Scientist: What kind of surface does this nanobody cover? The target is an HTH asnC-type domain-containing protein from Candidatus Lokiarchaeota, possibly just one domain of it.

Target: MSTITKLDDIDKAIINMLQKDPSITHSQIAKKLDRSQPAIGARIKKLNENGILATQIGVDFSNPDVNSVLNLVKVELTTSNPEDVFALSKVCPYIINALKTSGEYNVLMFMACSSLKRLDTILDRHFRNKEYVRKIQMDLITSYAHPFILPVDFMSENFENPDDPCKITTCPYCETLLSKEKDKK

Starting nanobody: QVKLEESGGGSVQAGGSLRLSCAASGHLSGIVAMGWFRQVPGKEREGVARILRFSGSPWYADSVRDRFTISQDNAKNTVYLQMNSLKLEDTAIYYCTLLRASPTKKYGYTVVWGQGTQVTVSS

This is the structural model for those sequences.
């Protein structure tokens, strides 16, 4: 049996309207779809509870004023199991997302840092000249057809040490393991 | 649900060597790193070394750099700390630690602690 959630035409219309105007009200959606506001509200609530409708505030990398360089990093792991890279991506703020892909490169990552030099240091630390990595390619993204909005953790990058972006004070991984064990609030 | 078992502690004369081991068992998905802290009675715990699971990249506290070596055997889910040229100030309880990323949250972590193993360096 399929695990894909079924969306009907009304659900799809709601999602399309919210994508075009995230501030649209349930009343406005109901008017456009000739439905009651409670019926629209119930559908939106279900879409949120099912996790199909999701909201993530992010940074628009297509904006030239953004001071972070977005890169597409492709890796061929020697195994087909990306679990260790996925775990790393959850703690490394410079790996915005990691995806298992079906081609010769079997992992693809969106990575961002304040400079290419710092990003290169991160790649050397984790991926280059490693037994588990057969090859790696980094492509700088230089232009965008549409807004490209991704979450960025501005508080984790170590701007105090330009040569080591993952030092103790700004890398969640190192800070968590190397700091005194105090409650984090 | 993850358990850490340390071994290899004990007593040694200054200048000697010891090798600590720590094996992880239980639900092991999401491991990002393993490492070692130590605590001298009356003082706060301090980080000693850690190794990244994926890359094998090590980190060492300045006080142990060049004397201690951390390594891992990922097939056995075990981390090792080779301690050479031991000094009196290395006397402490050594705790194995494991950093596990949250399966559901970006930047969510837990730290798992072992029970500790005593290392005593005598003159």
């Amino acid at each position: 049996m399929s695990t894909i959630t079924k969306l009907d035409d009304i659900d799809k219309a709601i999602i399309n309207m919210l994508q075009k105007d995230p501030s649209i009200t349930h009343s406005q959606i109901a008017k456009k779809l000739d439905r009651s506001q409670p019926a629209i509200g119930a559908r939106i609530k279900k879409l949120n509870e099912n996790g199909i409708l999701a909201t993530q505030i992010g940074v628009d990398f297509s904006n030239p004023d953004v001071n972070s360089v977005l890169n597409l990093v492709k890796v061929e792991l020697t195994t087909s199991n990306p679990e260790d890279v996925f775990a790393l991506s959850k703690v490394c703020p410079y790996i915005i997302n990691a995806l298992k892909t079906s081609g010769e490169y079997n992992v693809l990552m969106f990575m961002a840092c304040s400079s290419l030099k710092r990003l290169d240091t991160i790649l050397d630390r984790h991926f280059r000249n490693k037994e588990y990595v057969r090859k790696i390619q980094m492509d700088l993204i230089t232009s965008y057809a549409h807004p490209f909005i991704l979450p960025v953790d501005f508080m984790s990058e170590n701007f105090e040490n330009p040569d080591d972006p993952c030092k103790i004070t700004t890398c969640p991984y190192c800070e968590t393991l190397l700091s005194k064990e105090k409650d984090k609030k | 649900q993850v358990k850490l078992e340390e071994s290899g502690g004990g007593s040694v004369q200054a200048g000697g060597s010891l090798r600590l081991s720590c094996a992880a068992s239980g639900h092991l998905s999401g491991i990002v790193a393993m490492g070692w802290f130590r605590q001298v009675p009356g003082k706060e715990r301090e980080g000693v070394a850690r190794i990244l699971r994926f890359s094998g990249s090590p980190w060492y506290a300045d006080s142990v750099r060049d004397r201690f070596t951390i390594s891992q055997d990922n097939a056995k889910n075990t981390v090792y700390l080779q301690m050479n040229s031991l000094k009196l100030e290395d006397t402490a309880i050594y705790y194995c630690t494991l950093l596990r990323a949250s399966p559901t949250k970006k930047y969510g972590y837990t730290v798992v602690w072992g029970q500790g193993t005593q290392v005593t360096v005598s003159s």

Colleague: It covers several helical stretches and nearby loops, mixing charged and hydrophobic side chains. The binder's CDR2 meets target D84, V85, H126 and F127. CDR1 rests against target A87 and V91, CDR3 runs along K90 and V91, and the framework reaches L177, L178 and E181. Numbering is sequential along each chain, with no antibody scheme. All structures and outcomes here are computed predictions, and none is measured.

Scientist: The first trial is L52I, in CDR2. How does it compare with the start?

Colleague: It ranks better and becomes the incumbent, the design later trials build on. Leucine lay against target Y173, whereas isoleucine only grazes L88, so the contacts don't explain the gain. Isoleucine branches closer to the backbone, which might help hold the loop in shape.

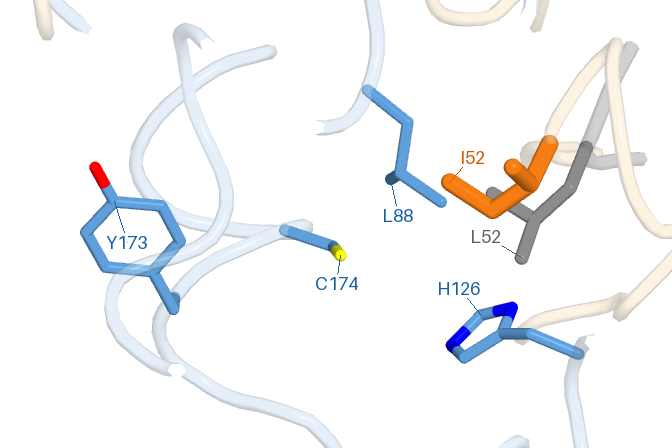
L52I near target L88, H126, Y173 and C174, with the old side chain gray, the new one orange and target residues blue. Only one of the repeated predictions is pictured each time, with dashes for its possible hydrogen bonds; the text counts only contacts that most of the models share.

Scientist: What about two aromatics, L28Y/I52F?

Colleague: The pair ranks worse. In CDR1, Y28 gives up leucine's faint contact with target E83. F52 reaches target H126, while binder P103 loses its backbone hydrogen bond to K90. The ring may be too bulky at 52, but either mutation could be responsible.

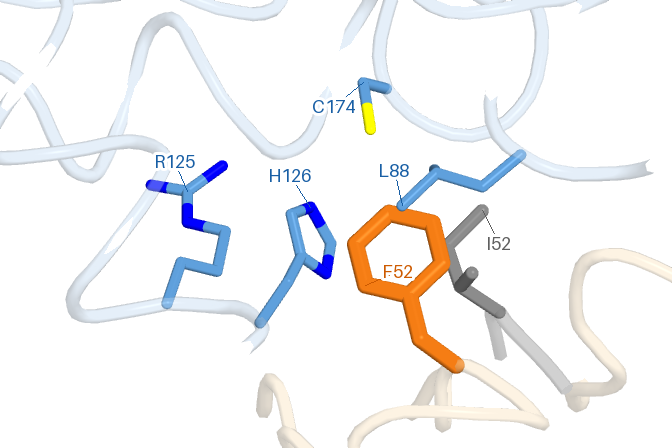
I52F with target L88, R125, H126 and C174.

Scientist: And L28I alone?

Colleague: The ranking is essentially unchanged, so leucine stays. Isoleucine also loses the light touch on target E83, and binder K106 picks up contact with I96. That E83 contact seems dispensable.

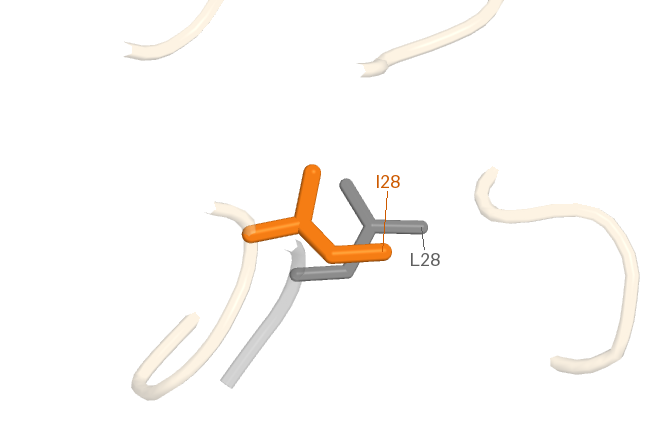
L28I, with no target residue close enough to draw.

Scientist: How does R50K/F54P fare in CDR2?

Colleague: About level with the incumbent, and it isn't kept. K50 trades contact with target L178 for a brush with C174. Proline keeps target D84 and Y132 and adds L88, but loses L77, V85, F127 and the backbone hydrogen bond to Y132. The binder repositions, breaking its R53 salt bridge to D84, while its S55 and S57 find target R125 and K130. Gains and losses may cancel.

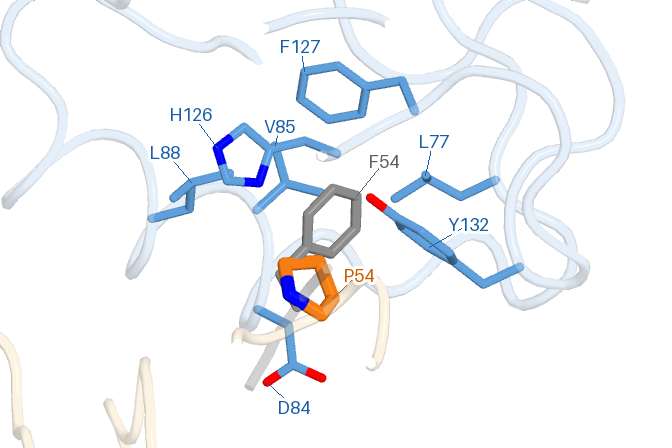
F54P among target D84, V85, L88, F127 and Y132.

Scientist: What happens with R53N?

Colleague: Predicted binding is weaker. Arginine lies against target D84 and forms a salt bridge with it; the shorter, neutral asparagine makes no lasting contact. Binder P103 and Y107 also lose contacts with K90 and D153, respectively. I infer that the charge pair helps, although the previous trial suggests a rearranged loop can compensate for it.

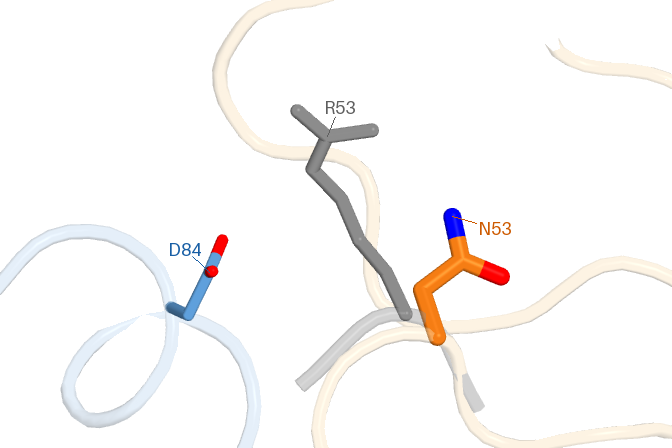
R53N beside target D84.

Scientist: Suppose CDR1 gets larger hydrophobic residues, I31F/V32L?

Colleague: That underperforms in silico. F31 still only skims target D84 and A87, and L32 meets A87 and V91 as valine did. The binder moves, and although its Y107 gains C92, CDR2 loses hydrogen bonds to target Y132 and H126. The added bulk may displace it, though neither mutation is tested alone.

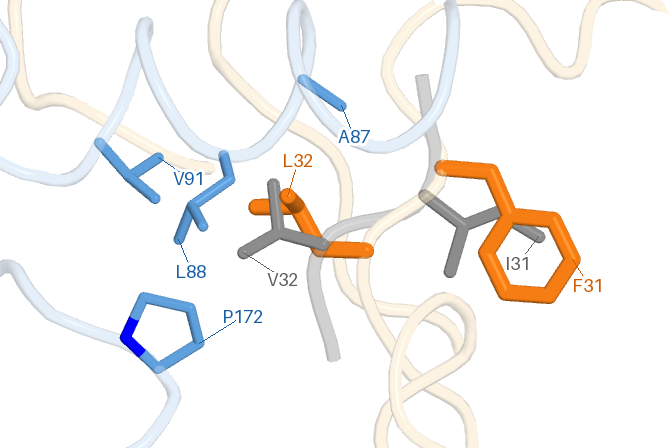
I31F/V32L near target A87, L88, V91 and P172.

Scientist: Does G108A in CDR3 make a difference?

Colleague: It ranks about the same, so glycine remains. Glycine had no consistent partner, and alanine just brushes target K90. The binder settles differently, gaining contacts with L88 and I96 but losing the backbone hydrogen bond from its S102 to K90, apparently an even exchange.

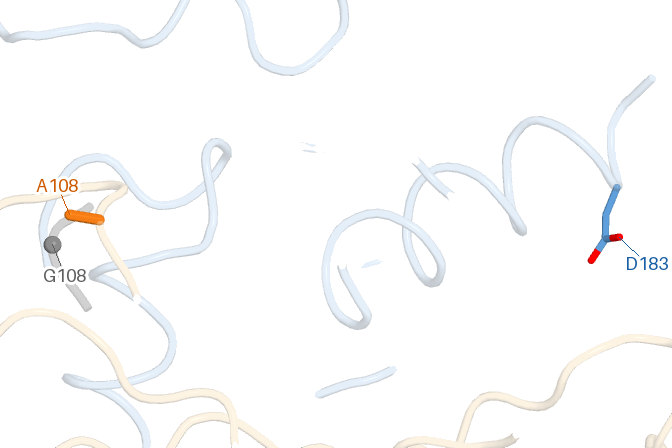
G108A with target D183.

Scientist: And G30N, at a glycine in CDR1?

Colleague: Predicted binding is stronger, and N30 joins I52 in the incumbent. Glycine's backbone bonded to target E83; asparagine instead hydrogen-bonds to K90, its amide oxygen being a natural partner for lysine. The binder shifts, and its S102 and P103 lose their backbone bonds to K90. This lysine may be better served by the new side chain.

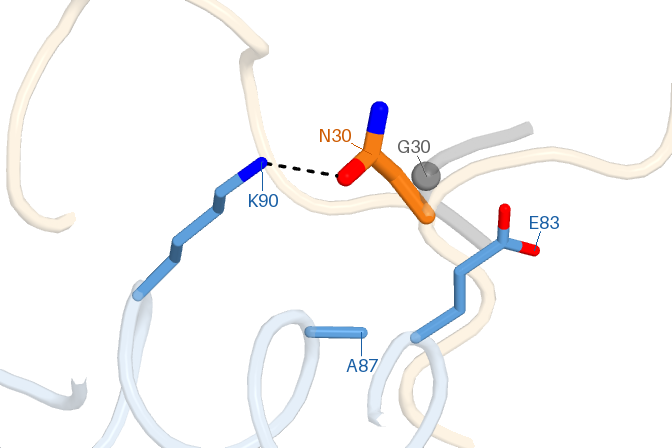
G30N near target E83, A87 and K90.

Scientist: What does T110M do in CDR3?

Colleague: It leaves the ranking much as it was and isn't adopted. Neither threonine nor methionine engages the target consistently, so the longer side chain seems to have nothing to offer.

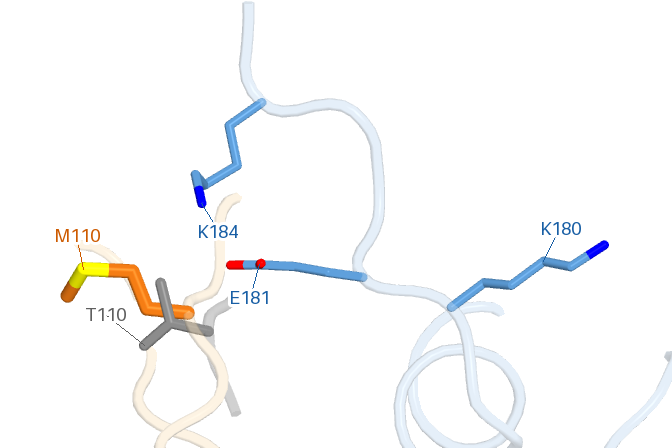
T110M with target K180, E181 and K184.

Scientist: And its neighbor, V111F?

Colleague: Another tie, so valine stays. Valine had no regular contact, whereas phenylalanine lies against target P172, Y173 and T176. An aromatic ring suits proline and tyrosine chemically, yet the extra contact brings no predicted benefit.

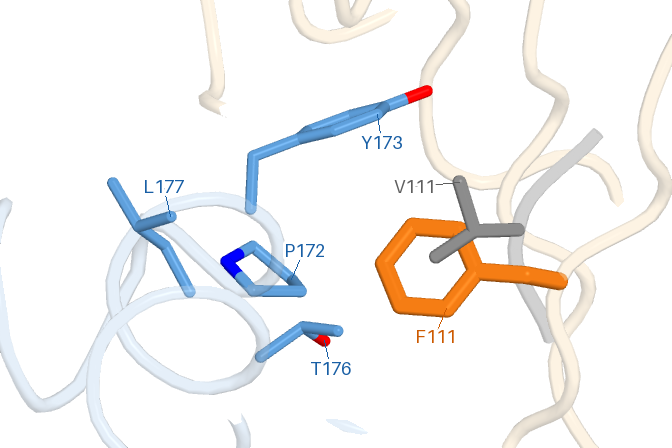
V111F beside target P172, Y173, T176 and L177.

Scientist: How about S55T in CDR2 with Y107R in CDR3?

Colleague: Together they rank worse. T55 touches target H126 and Y132 but lacks serine's hydrogen bond to H126. Y107 lay across target V91, C92, P93 and D153, with a backbone bond to K90. Arginine instead touches K90 and bonds to the backbone of S89, C92, I95 and I96. CDR3 gains other contacts, but binder N30 loses its K90 bond, and I52 and R53 lose packing against H126 and D84. The new polar bonds may not repay the lost ring, though I can't separate the mutations.

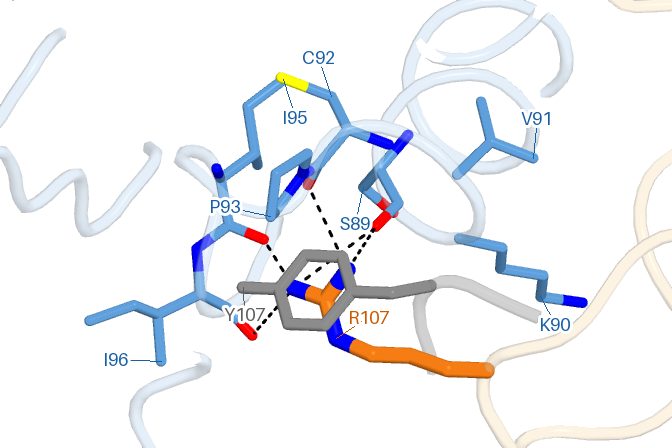
Y107R near target K90, V91, C92, P93 and I96, with the old binder laid onto the new pose.

Scientist: S102D puts an acid near target K90. What comes of that?

Colleague: Weaker predicted binding. Aspartate, like serine, only grazes the lysine, and no salt bridge appears. Binder A33 gains contact with target Y173, but Y107 loses its backbone bond to K90. The mutation may disturb CDR3 without forming a useful charge pair.

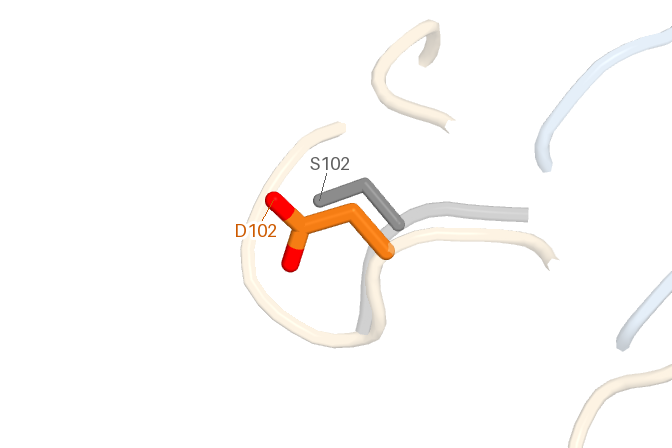
S102D, with no target residue near enough to show.

Scientist: And S55R/L99W?

Colleague: It ranks far worse. R55 touches target R125, H126 and Y132, but loses the H126 hydrogen bond and brings its positive charge close to R125. In CDR3, W99 meets target L178 where leucine met Y173. The binder is displaced, and its V32, I52 and F54 lose contacts with V91, H126 and L77, respectively. Charge repulsion and tryptophan's bulk are both plausible causes.

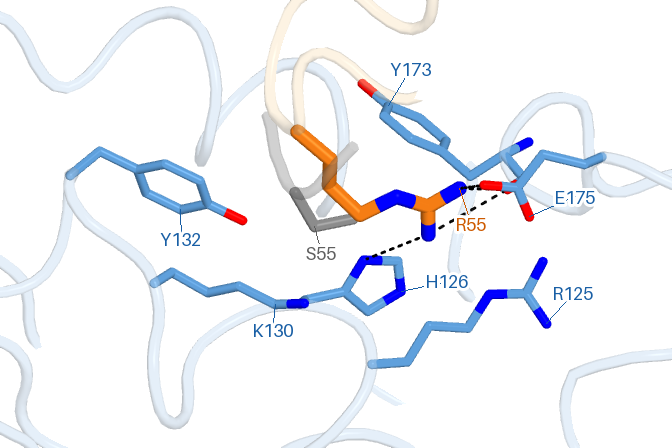
S55R near target R125, H126, K130 and Y132.

Scientist: What about F54L/S57Y, both in CDR2?

Colleague: It outperforms the incumbent in silico, so both mutations are carried forward. Leucine keeps target D84, V85 and F127, gives up L77, and adds packing and a backbone hydrogen bond with Y132. Y57 retains serine's contact with target R125 and adds a hydrogen bond. Tyrosine suits arginine because it offers both a flat ring and a hydroxyl. Either mutation, or both, could account for the gain.

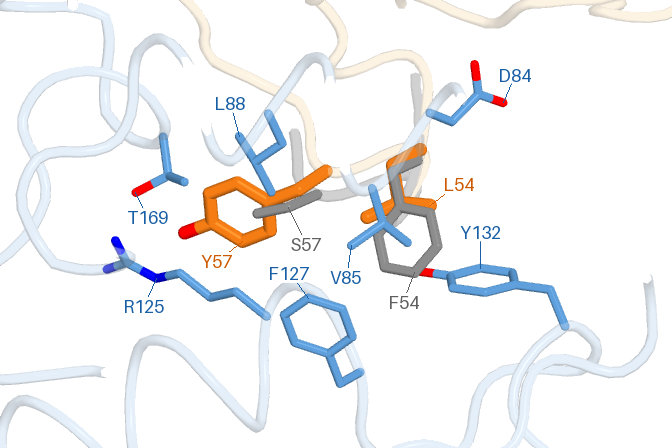
F54L/S57Y with target D84, V85, R125, F127 and Y132.

Scientist: How does S29P/Y57T compare?

Colleague: This pair underperforms in silico. In CDR1, proline drops serine's slight contact with target E83. T57 bonds to the backbone of R125 but no longer packs against that residue, and the binder's position changes. Losing the ring could matter, as could stiffening CDR1.

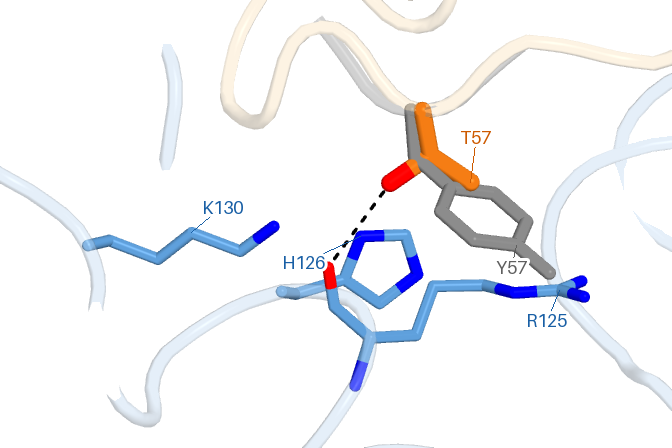
Y57T near target R125, H126 and K130, with the old binder overlaid on the new pose.

Scientist: And Y57N by itself?

Colleague: It ranks worse, and tyrosine stays. Asparagine still touches target R125, but its hydrogen bond goes to the backbone, as threonine's did. This isolates position 57 and suggests that a small polar side chain can't replace tyrosine's broad contact with the arginine.

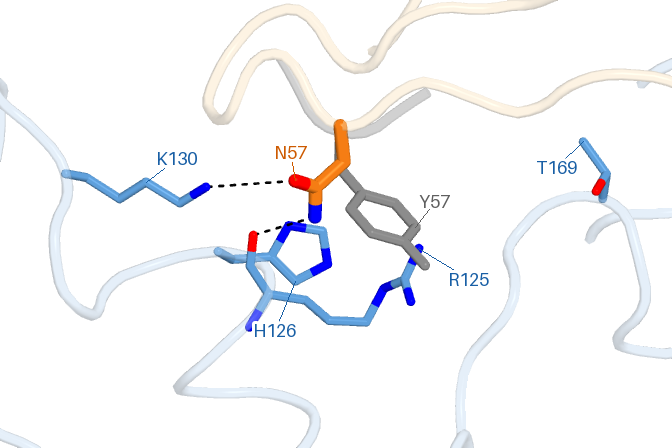
Y57N with target R125, H126, K130 and T169.

Scientist: What does R50S do in CDR2?

Colleague: Predicted binding is about unchanged, so arginine is retained. It only brushed target C174, while serine meets P172 and Y173 as the binder reorients. The arginine doesn't appear essential.

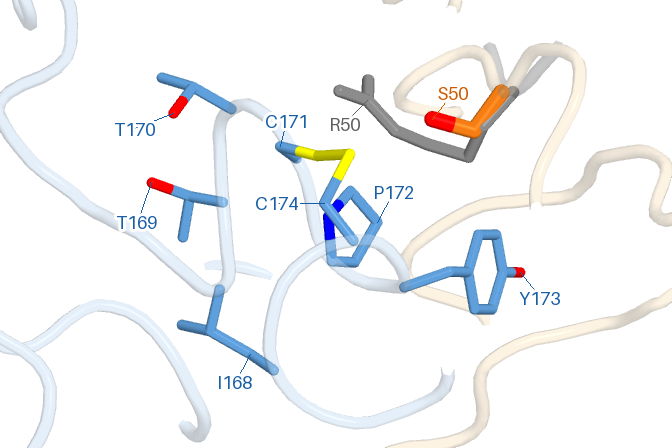
R50S near target C171, P172, Y173 and C174.

Scientist: Which design comes out best overall?

Colleague: The one carrying G30N/L52I/F54L/S57Y. It ranks far better than the start, although its predicted interface is only moderately confident and real binding is unknown.

Final nanobody: QVKLEESGGGSVQAGGSLRLSCAASGHLSNIVAMGWFRQVPGKEREGVARIIRLSGYPWYADSVRDRFTISQDNAKNTVYLQMNSLKLEDTAIYYCTLLRASPTKKYGYTVVWGQGTQVTVSS

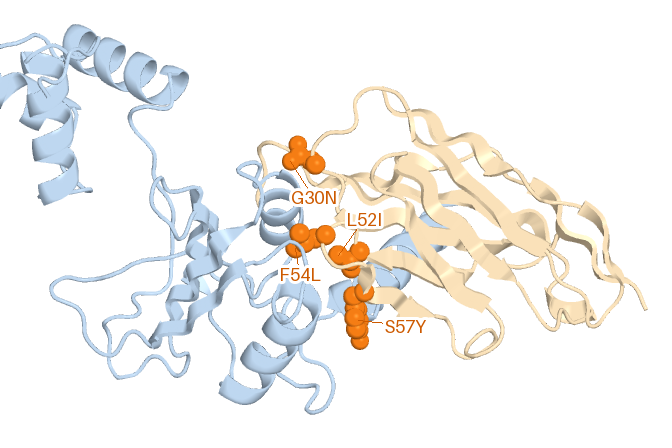
The final complex, with the target pale blue, the binder pale orange and side chains that differ from the start as orange spheres.

Scientist: So what does this target want from a binder?

Colleague: In CDR2, the predictions favor isoleucine at 52, a positive R53 for target D84, and tyrosine at 57 against target R125. The best design also has hydrophobic L54 among target V85, F127 and Y132, and small S55 bonding to H126, though neither is tested alone. Around target K90 and V91, they favor a neutral hydrogen-bonding amide at 30, supported by compact V32 and aromatic Y107, whose individual roles are less certain.

They disfavor an acid at 102 and small polar replacements at 53 or 57. More tentatively, since these mutations come in pairs, avoid extra bulk at 31, 32, 52 and 99, and arginine at 107 or at 55, where it approaches target R125. Binder positions 28, 50, 108, 110 and 111 tolerate some change without predicted gain, even when it adds contacts.